# Mutating a minibinder against the putative acetyltransferase YvbK

The starting design was a 64-residue minibinder with three helices, and it could not be placed with any certainty on its target, the putative bacterial N-acetyltransferase YvbK. Every structure and every change in binding here was computed, not measured.

Target sequence: MDYVQVQADMIPIALLLEADPSEENIHSYLHHSMCFVAKDTHQVVAASIVQRKSDALAEILNVSVLASHQRQGIGSQLLQFSLSQLKAKGVFRVELGTGAFGYPLIYYQRLGFRVDAVIKDYFLEHYSEPIYEYGIRHKDMLRLSIDL

Starting design: SDEELLRMFDRVIEKAEARGDEEMVEKIERMEKKFENASDEDKKEKRKKFRKFLIAVWFLGFDV

Here is the predicted structure of the unmutated complex.
């Protein structure tokens, strides 16, 4: 498995749809972001799309792994590679948002991200329909960050 | 666009089916019907609201 930074046009949109169901949303950020991929012999199997917010700060916008390659540690290895590359470029801190429960929260915490802030009632205020997972209504967004 | 939103409905339904989340499947199917039956004027606001909702559902439950 090879980990490398690439230009946005090297990434199949179908791959990025694993983490973002909106092609329009993906196009709105893809070509203005740093793009990191995991690839085997001839296929890109995972991508990490990261936007630099300032000299010291970046935000993760999309982490996608092909369904056939999920749950094999590839996404974690790609994100670790991405963080090492961001550090080399002078980024001091990487952040993202996620729900207050569910798999993505566990995933990022295993990689060393920590809860940095809570946006109370985020999902109540920004969406007109309730979102339930495991029988629990999503209310708060957690901001997670990692210092590099 | 309306076409992109309909594709988003299909993607979220497919993922919810794979998870066995029948309540989400029913909810998204109702949202899709409401969108398709809405007047052209009402579709503008519904497109915006439903698009945000579908992105949030996906964002909260994705796998890597």
């Amino acid at each position: 498995m090879d980990y490398v930074q690439v230009q946005a046009d090297m990434i199949p949109i179908a791959l990025l749809l694993e983490a973002d169901p909106s092609e329009e949303n993906i196009h709105s950020y893809l070509h203005h972001s740093m793009c990191f991929v995991a690839k085997d012999t001839h296929q890109v199997v995972a991508a990490s799309i990261v936007q630099r917010k300032s000299d010291a700060l970046a935000e993760i916008l999309n982490v996608s792994v092909l369904a056939s390659h999920q749950r094999q540690g590839i996404g974690s290895q790609l994100l670790q590679f991405s963080l090492s590359q961001l550090k080399a470029k002078g980024v001091f801190r990487v952040e993202l948002g996620t729900g207050a429960f569910g798999y993505p929260l566990i995933y990022y915490q295993r990689l060393g991200f920590r809860v940095d802030a809570v946006i109370k009632d985020y999902f109540l205020e920004h969406y007109s329909e309730p979102i339930y997972e495991y029988g629990i209504r999503h209310k708060d967004m957690l901001r997670l960050s990692i210092d590099l | 666009s309306d076409e992109e939103l309909l594709r988003m409905f299909d993607r979220v339904i497919e993922k919810a089916e794979a998870r066995g989340d029948e309540e989400m499947v029913e909810k998204i199917e109702r949202m899709e019907k409401k969108f398709e039956n809405a007047s052209d004027e009402d579709k503008k606001e519904k497109r915006k609201k439903f698009r945000k909702f579908l992105i949030a559902v996906w964002f909260l439950g994705f796998d890597v």

Each variant was made from the running best, which at first was the starting design. Target residues are always labelled as such, and all others belong to the binder.

1. With E4→Q, M24→Q and R51→I, one in each helix, the binder was predicted to grip the target about the same. Removing two charges and making position 24 polar left its placement unresolved, and the mutations were dropped.

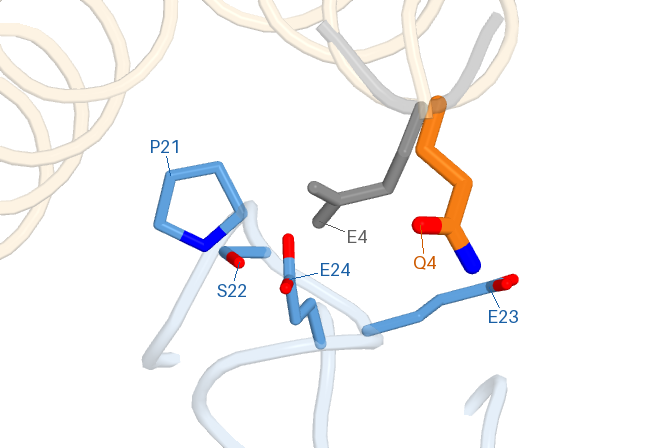
E4→Q near target P21, S22, E23 and E24, with the old side chain gray, the new one orange and target residues blue. Each close-up shows one of several predicted models, with close polar atoms joined by dashes; the discussion ignores those that don't recur across predictions.

2. This variant carried R19→K in the first helix, plus A56→L and W58→L in the third. The computed verdict: destabilizing for binding. Neither version settled on the target, so there were no trustworthy contacts to explain the loss.

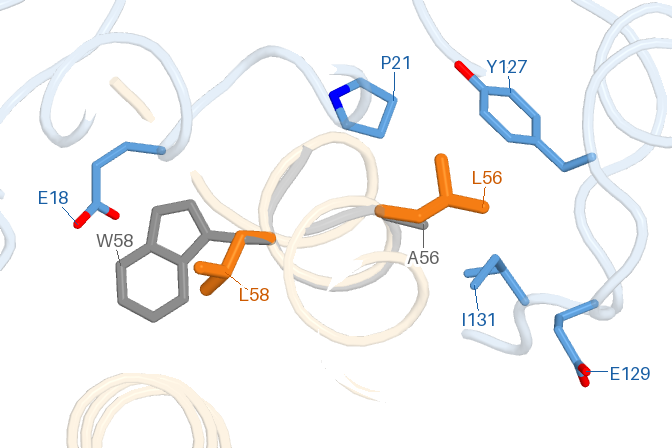
W58→L and A56→L, with the old binder laid onto the new pose, near target E18, P21, Y127, E129 and I131.

3. The K52→R variant, built from the running best, was modelled as neither stronger nor weaker. It kept a positive charge on the third helix, and the binder's position stayed uncertain.

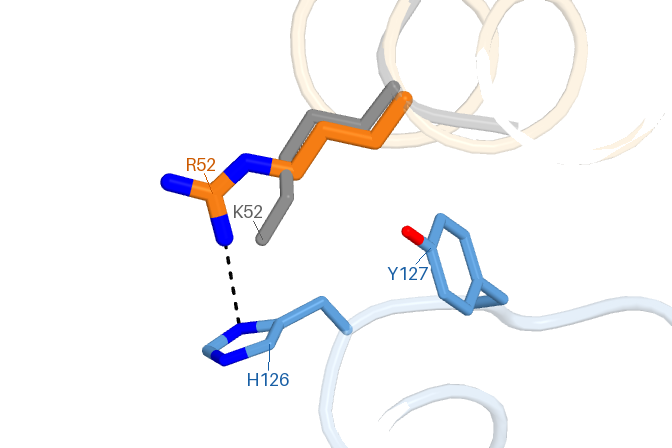
K52→R beside target H126 and Y127.

4. With K52→V, the expected grip was about the same. A short, nonpolar side chain did no more than arginine to settle the binder, so the lysine stayed.

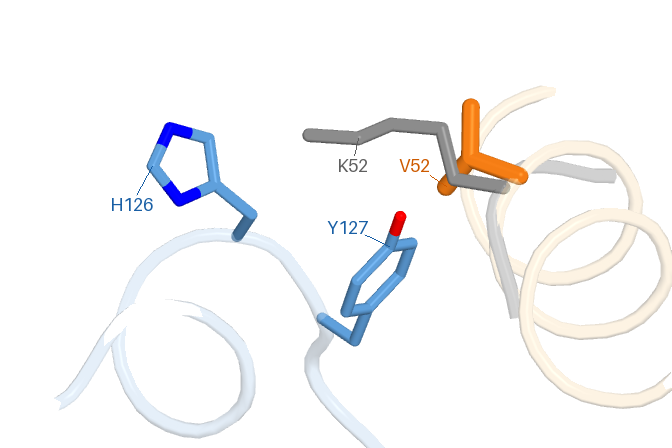
K52→V beside target H126 and Y127.

5. Here the mutations were R19→N, K27→L and F53→K, one per helix, and the prediction was destabilizing for binding. Trading an aromatic ring for a charge may have cost useful nonpolar surface, but with three changes and no reliable placement, that was only a guess.

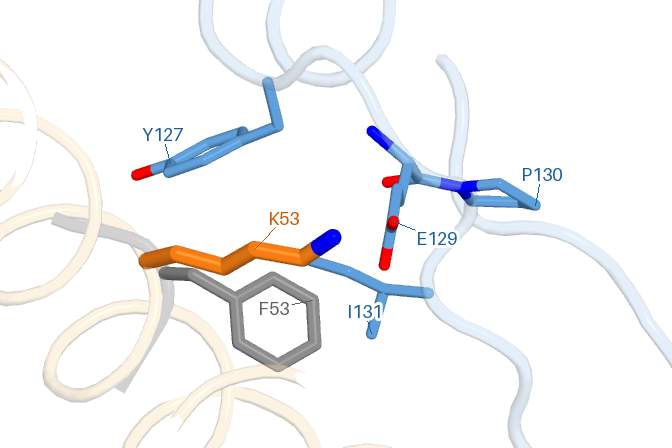
F53→K near target Y127, E129, P130 and I131.

6. The F53→P variant came out as the weaker binder in the prediction. There were no dependable contacts to compare. Proline lacks the backbone hydrogen that a helix uses for bonding, so it may have distorted the third helix as well as removing the ring.

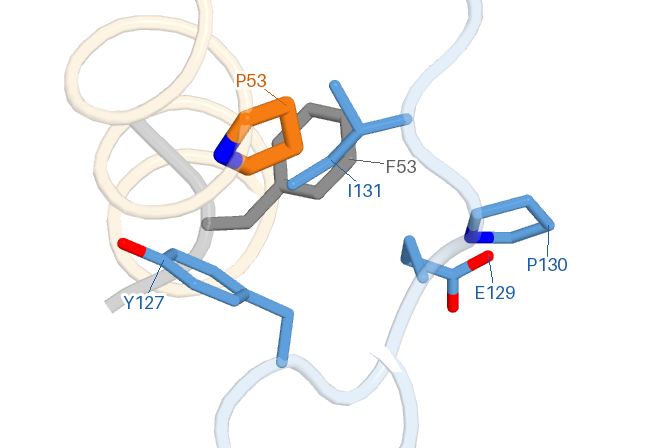
F53→P near target Y127, E129, P130 and I131.

7. With L60→H, late in the third helix, the binder was predicted to grip worse. A polar ring may have been a poor substitute for greasy leucine, though neither version had a clear position on the target. The starting design remained the running best.

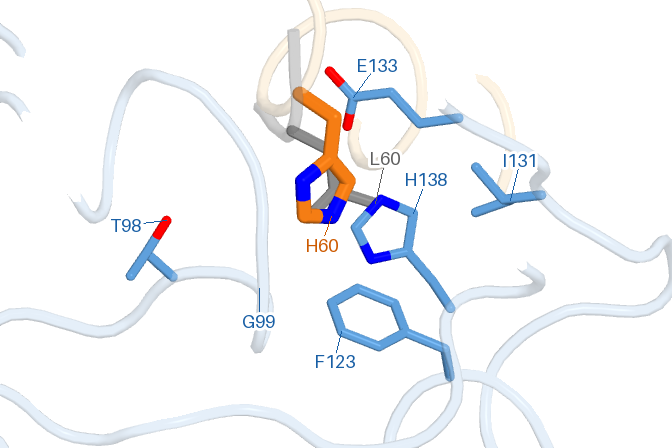
L60→H among target T98, G99, F123, I131, E133 and H138.

8. The mutation was W58→F, in the third helix. The computed verdict: strongly stabilizing for binding. The binder now took a well-defined position, with F58 resting against target E18, A19, D20 and P21, where a helix gives way to a loop. Phenylalanine's smaller ring probably fitted a surface that bulky tryptophan could not. Leucine had appeared here in variant 2, but its companion mutations prevented a fair comparison. This became the running best.

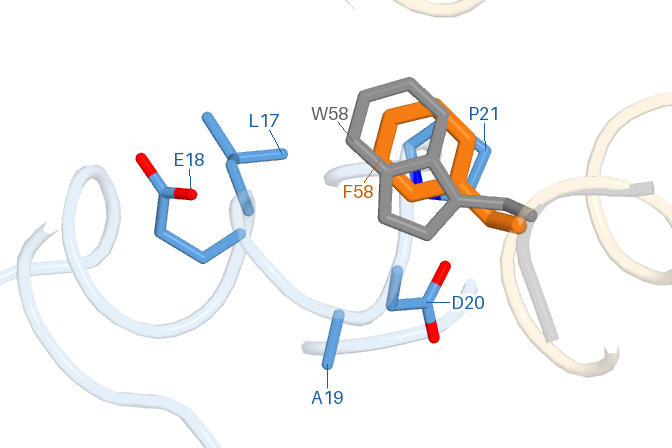
W58→F beside target L17, E18, A19, D20 and P21.

9. The variant with M24→Q and F62→Q was modelled as the stronger binder. Position 24, in the second helix, only grazed target Y132 before and after. In the tail, F62 had lain against target P104, Y107 and Y108, whereas Q62 just brushed target A19, V63, Y103 and P104. Neighbouring D63 gained contact with target R71, while salt bridges from R7 to target E23 and from K27 to target E129 disappeared. These contacts did not readily explain the gain. Both mutations were carried forward.

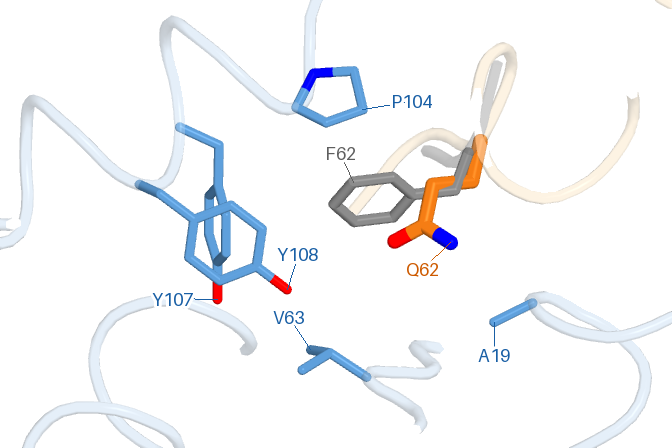
F62→Q near target A19, V63, P104, Y107 and Y108.

10. With G61→S, at the end of the third helix, the predicted grip stayed about the same. Both residues only skimmed target E133, and the added hydroxyl found no partner. The glycine stayed.

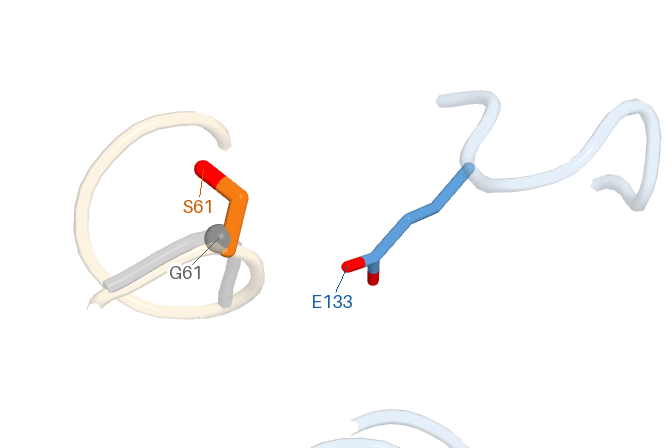
G61→S beside target E133.

11. This variant changed I55→T in the third helix, which was computed to destabilize binding. Isoleucine had nestled against target P21, S22 and N25. Threonine hydrogen-bonded to target N25 but kept its packing only with target P21, while Q62 gained a hydrogen bond to the backbone of target V63. The new bonds apparently did not repay the lost nonpolar contact, and I55 was retained.

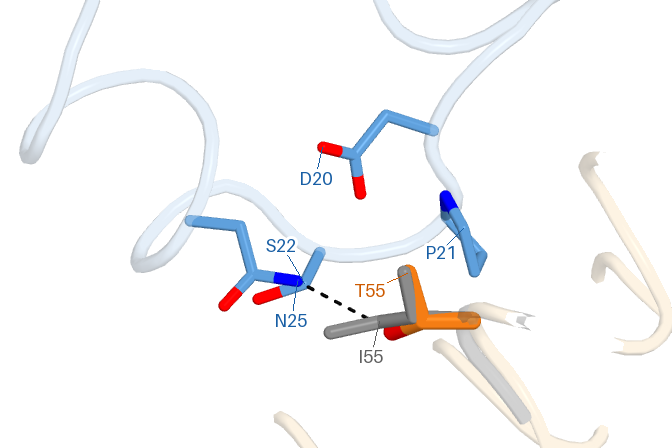
I55→T near target D20, P21, S22 and N25.

12. The variant with D21→N and I28→L was predicted to be neither stronger nor weaker. In the loop after the first helix, D21 had made no lasting contact, while N21 hydrogen-bonded to target E133 and the backbone of target Y132. Position 28, in the second helix, had no steady partner on the target either way. R19 gained a salt bridge to target E133, binder E23 met target Y132, and K27 traded its bond to the backbone of target P130 for contact with target E129. The busier interface brought no clear benefit, and the pair was dropped.

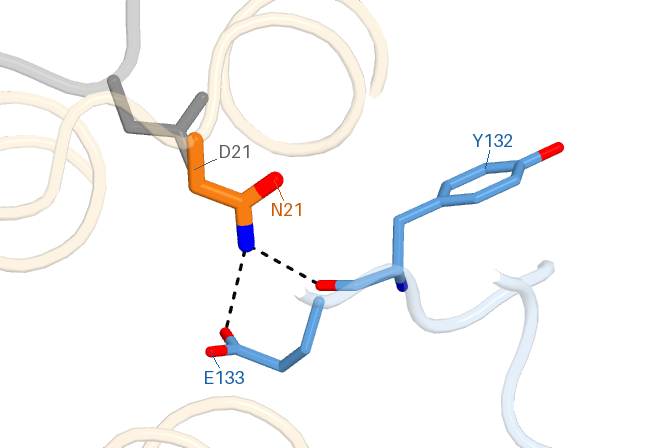
D21→N beside target Y132 and E133.

13. With K27→I, F53→Y and D63→V, the binder was expected to grip better. K27 had hydrogen-bonded to the backbone of target P130, whereas I27 lay across target E129, P130 and Y132. Y53 took over that bond, kept phenylalanine's contacts with target E129 and I131, and added packing with target Y127 and P130. In the tail, V63 gave up aspartate's salt bridge to target R71 but leaned on target R71 and Y103. Elsewhere, R7 regained its bridge to target E23, D21 bonded to the backbone of target Y134, and binder E23 met target Y132. Broader nonpolar contact plausibly helped, though no single mutation could be credited. All three were kept.

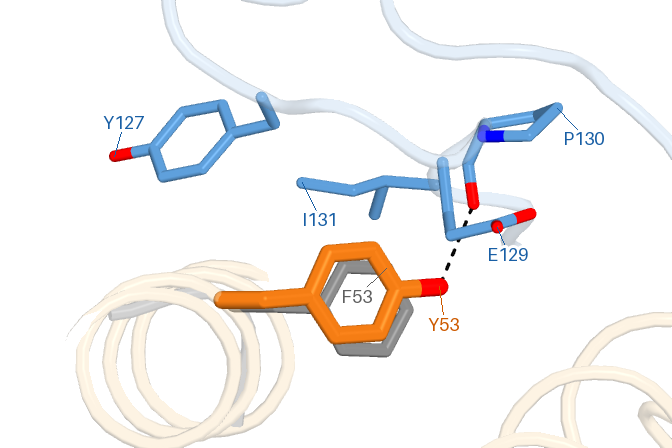
F53→Y near target Y127, E129, P130 and I131.

14. The mutation was D21→N, this time alone. The predicted verdict: stabilizing for binding. D21 had sat against target E133 and bonded to the backbone of target Y134, while N21 bonded to the backbone of target Y132. R19 gained a salt bridge to target E133, and Q62 a bond to the backbone of target V63. Removing a negative charge beside a glutamate probably relieved repulsion. In variant 12, the aspartate being replaced had no steady target contact and I28→L came along too, either of which might explain the different result. This became the running best.

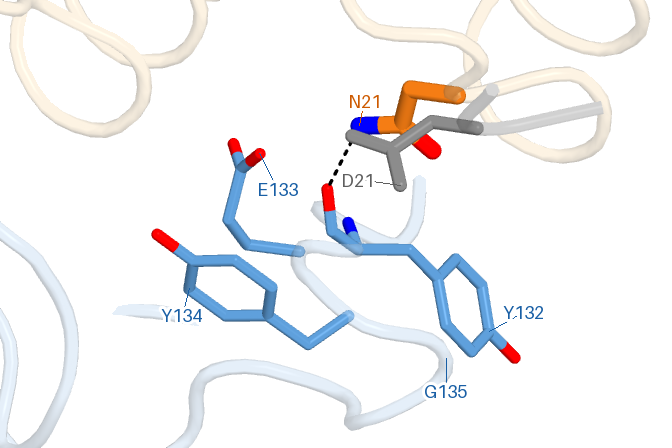
D21→N near target Y132, E133, Y134 and G135.

15. The variant with R19→Q, K52→R and G61→S was computed to be neither stronger nor weaker. Q19 lost arginine's salt bridge to target E133 and its hydrogen bond to target Y134, while positions 52 and 61 kept their contacts. That suggested the bridge was dispensable. None of the three was adopted.

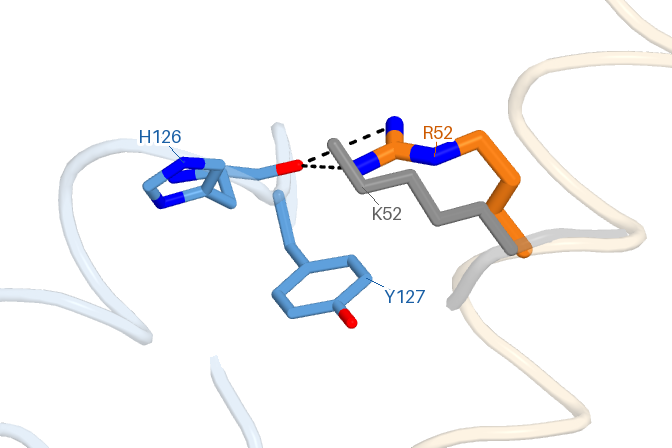
K52→R beside target H126 and Y127.

16. With M8→R and L60→G, the modelled grip was far worse. In the first helix, R8 kept methionine's packing with target P21 and S22 and added hydrogen bonds to both. L60 had been tucked against target F123, I131 and H138, but glycine only grazed target P104 and E133. R11 gained a salt bridge to target E18 and Q24 met target I131, while E4 lost its backbone bonds to target E23 and E24, along with a like-charge approach to the latter. Emptying a hydrophobic site seemed the likeliest cause, although M8→R could have contributed. Both were discarded.

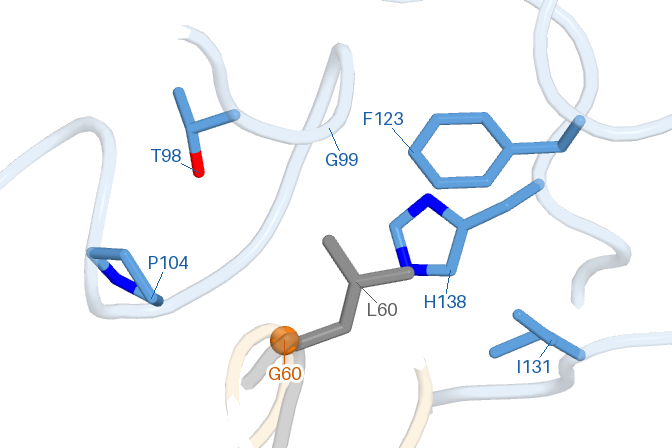
L60→G among target T98, G99, P104, F123, I131 and H138.

17. This variant combined N21→D, R51→K and L60→A, and was predicted to be strongly destabilizing for binding. D21 returned to the side of target E133, and K51 swapped arginine's packing with target N25 for a salt bridge to target E24. A60 reached target H138 but no longer target F123 or I131. The R7 and R19 salt bridges also went, as did the contact of binder V63 with target Y103. Reversing variant 14 probably cost something, and shortening L60 again accompanied a large loss. The running best stood.

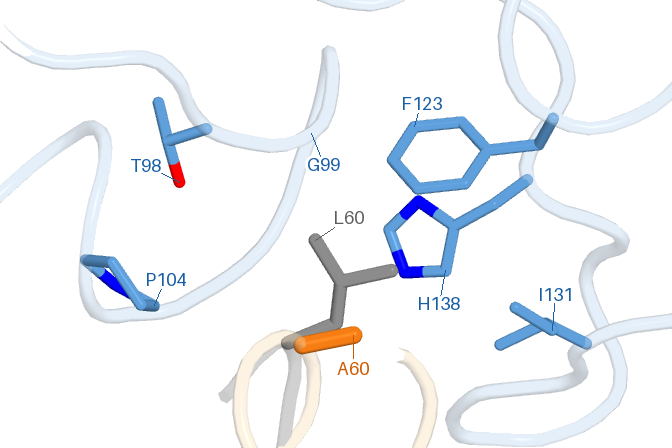
L60→A among target T98, G99, P104, F123, I131 and H138.

18. The K52→R variant, built from the running best, was neither stronger nor weaker in the prediction. Both side chains hydrogen-bonded to the backbone of target H126 and lay along target Y127. Either long, positive residue seemed to serve, and lysine stayed.

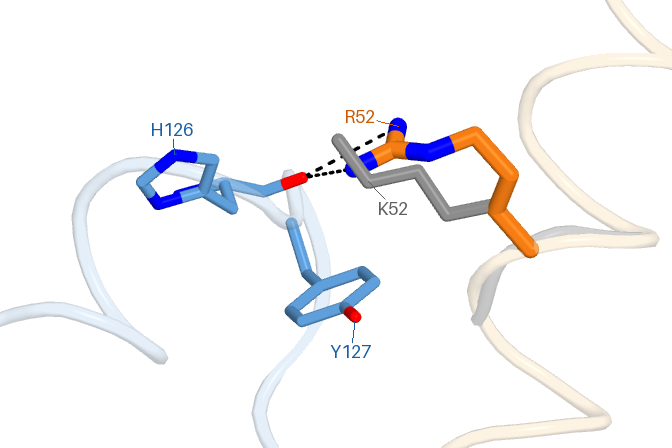
K52→R beside target H126 and Y127.

19. With F59→K, in the third helix, the binder was predicted to grip about the same. Phenylalanine had pressed against target T98, while lysine made only glancing contact with target A19, L61 and P104. The ring apparently contributed little, despite sitting between F58 and L60. The mutation was not kept.

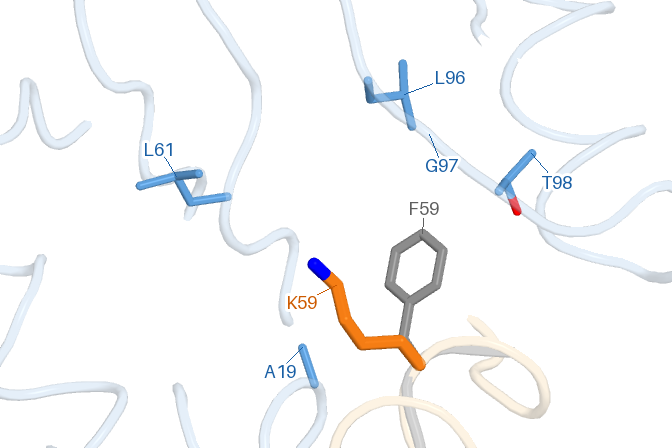
F59→K near target A19, L61, L96, G97 and T98.

The overall best was variant 14, which carried D21→N, M24→Q, K27→I, F53→Y, W58→F, F62→Q and D63→V. It had a confidently modelled interface and was predicted to bind far better than the start.

Final design: SDEELLRMFDRVIEKAEARGNEEQVEIIERMEKKFENASDEDKKEKRKKFRKYLIAVFFLGQVV

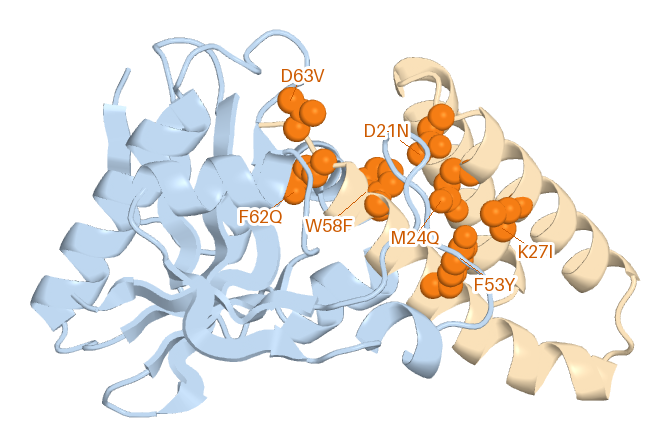
The whole final complex, with the target pale blue, the binder pale orange and side chains that differ from the start as orange spheres.

Against this target, the predictions favored a third helix that set nonpolar side chains against two surfaces. On one, F58 and I55 covered the stretch around target P21, and W58→F gave the only large gain. On the other, L60 met target F123, I131 and H138, while Y53, joined by I27 from the second helix, lay along the loop around target P130. Beside target E133, neutral asparagine at position 21 was preferred to aspartate. Glutamines at 24 and 62 and valine at 63 also belonged to the favored design, though, like I27 and Y53, they improved it only as parts of groups.

The predictions argued against tryptophan at 58, threonine at 55, proline at 53 and histidine at 60. Variants with several mutations also cast doubt on lysine at 53 and especially on glycine or alanine at 60. Positions 19, 52, 59 and 61 tolerated the substitutions tried once the binder had settled. Extra hydrogen bonds and salt bridges did not rescue predicted binding in the variants that gave up close nonpolar packing at 55 or 60.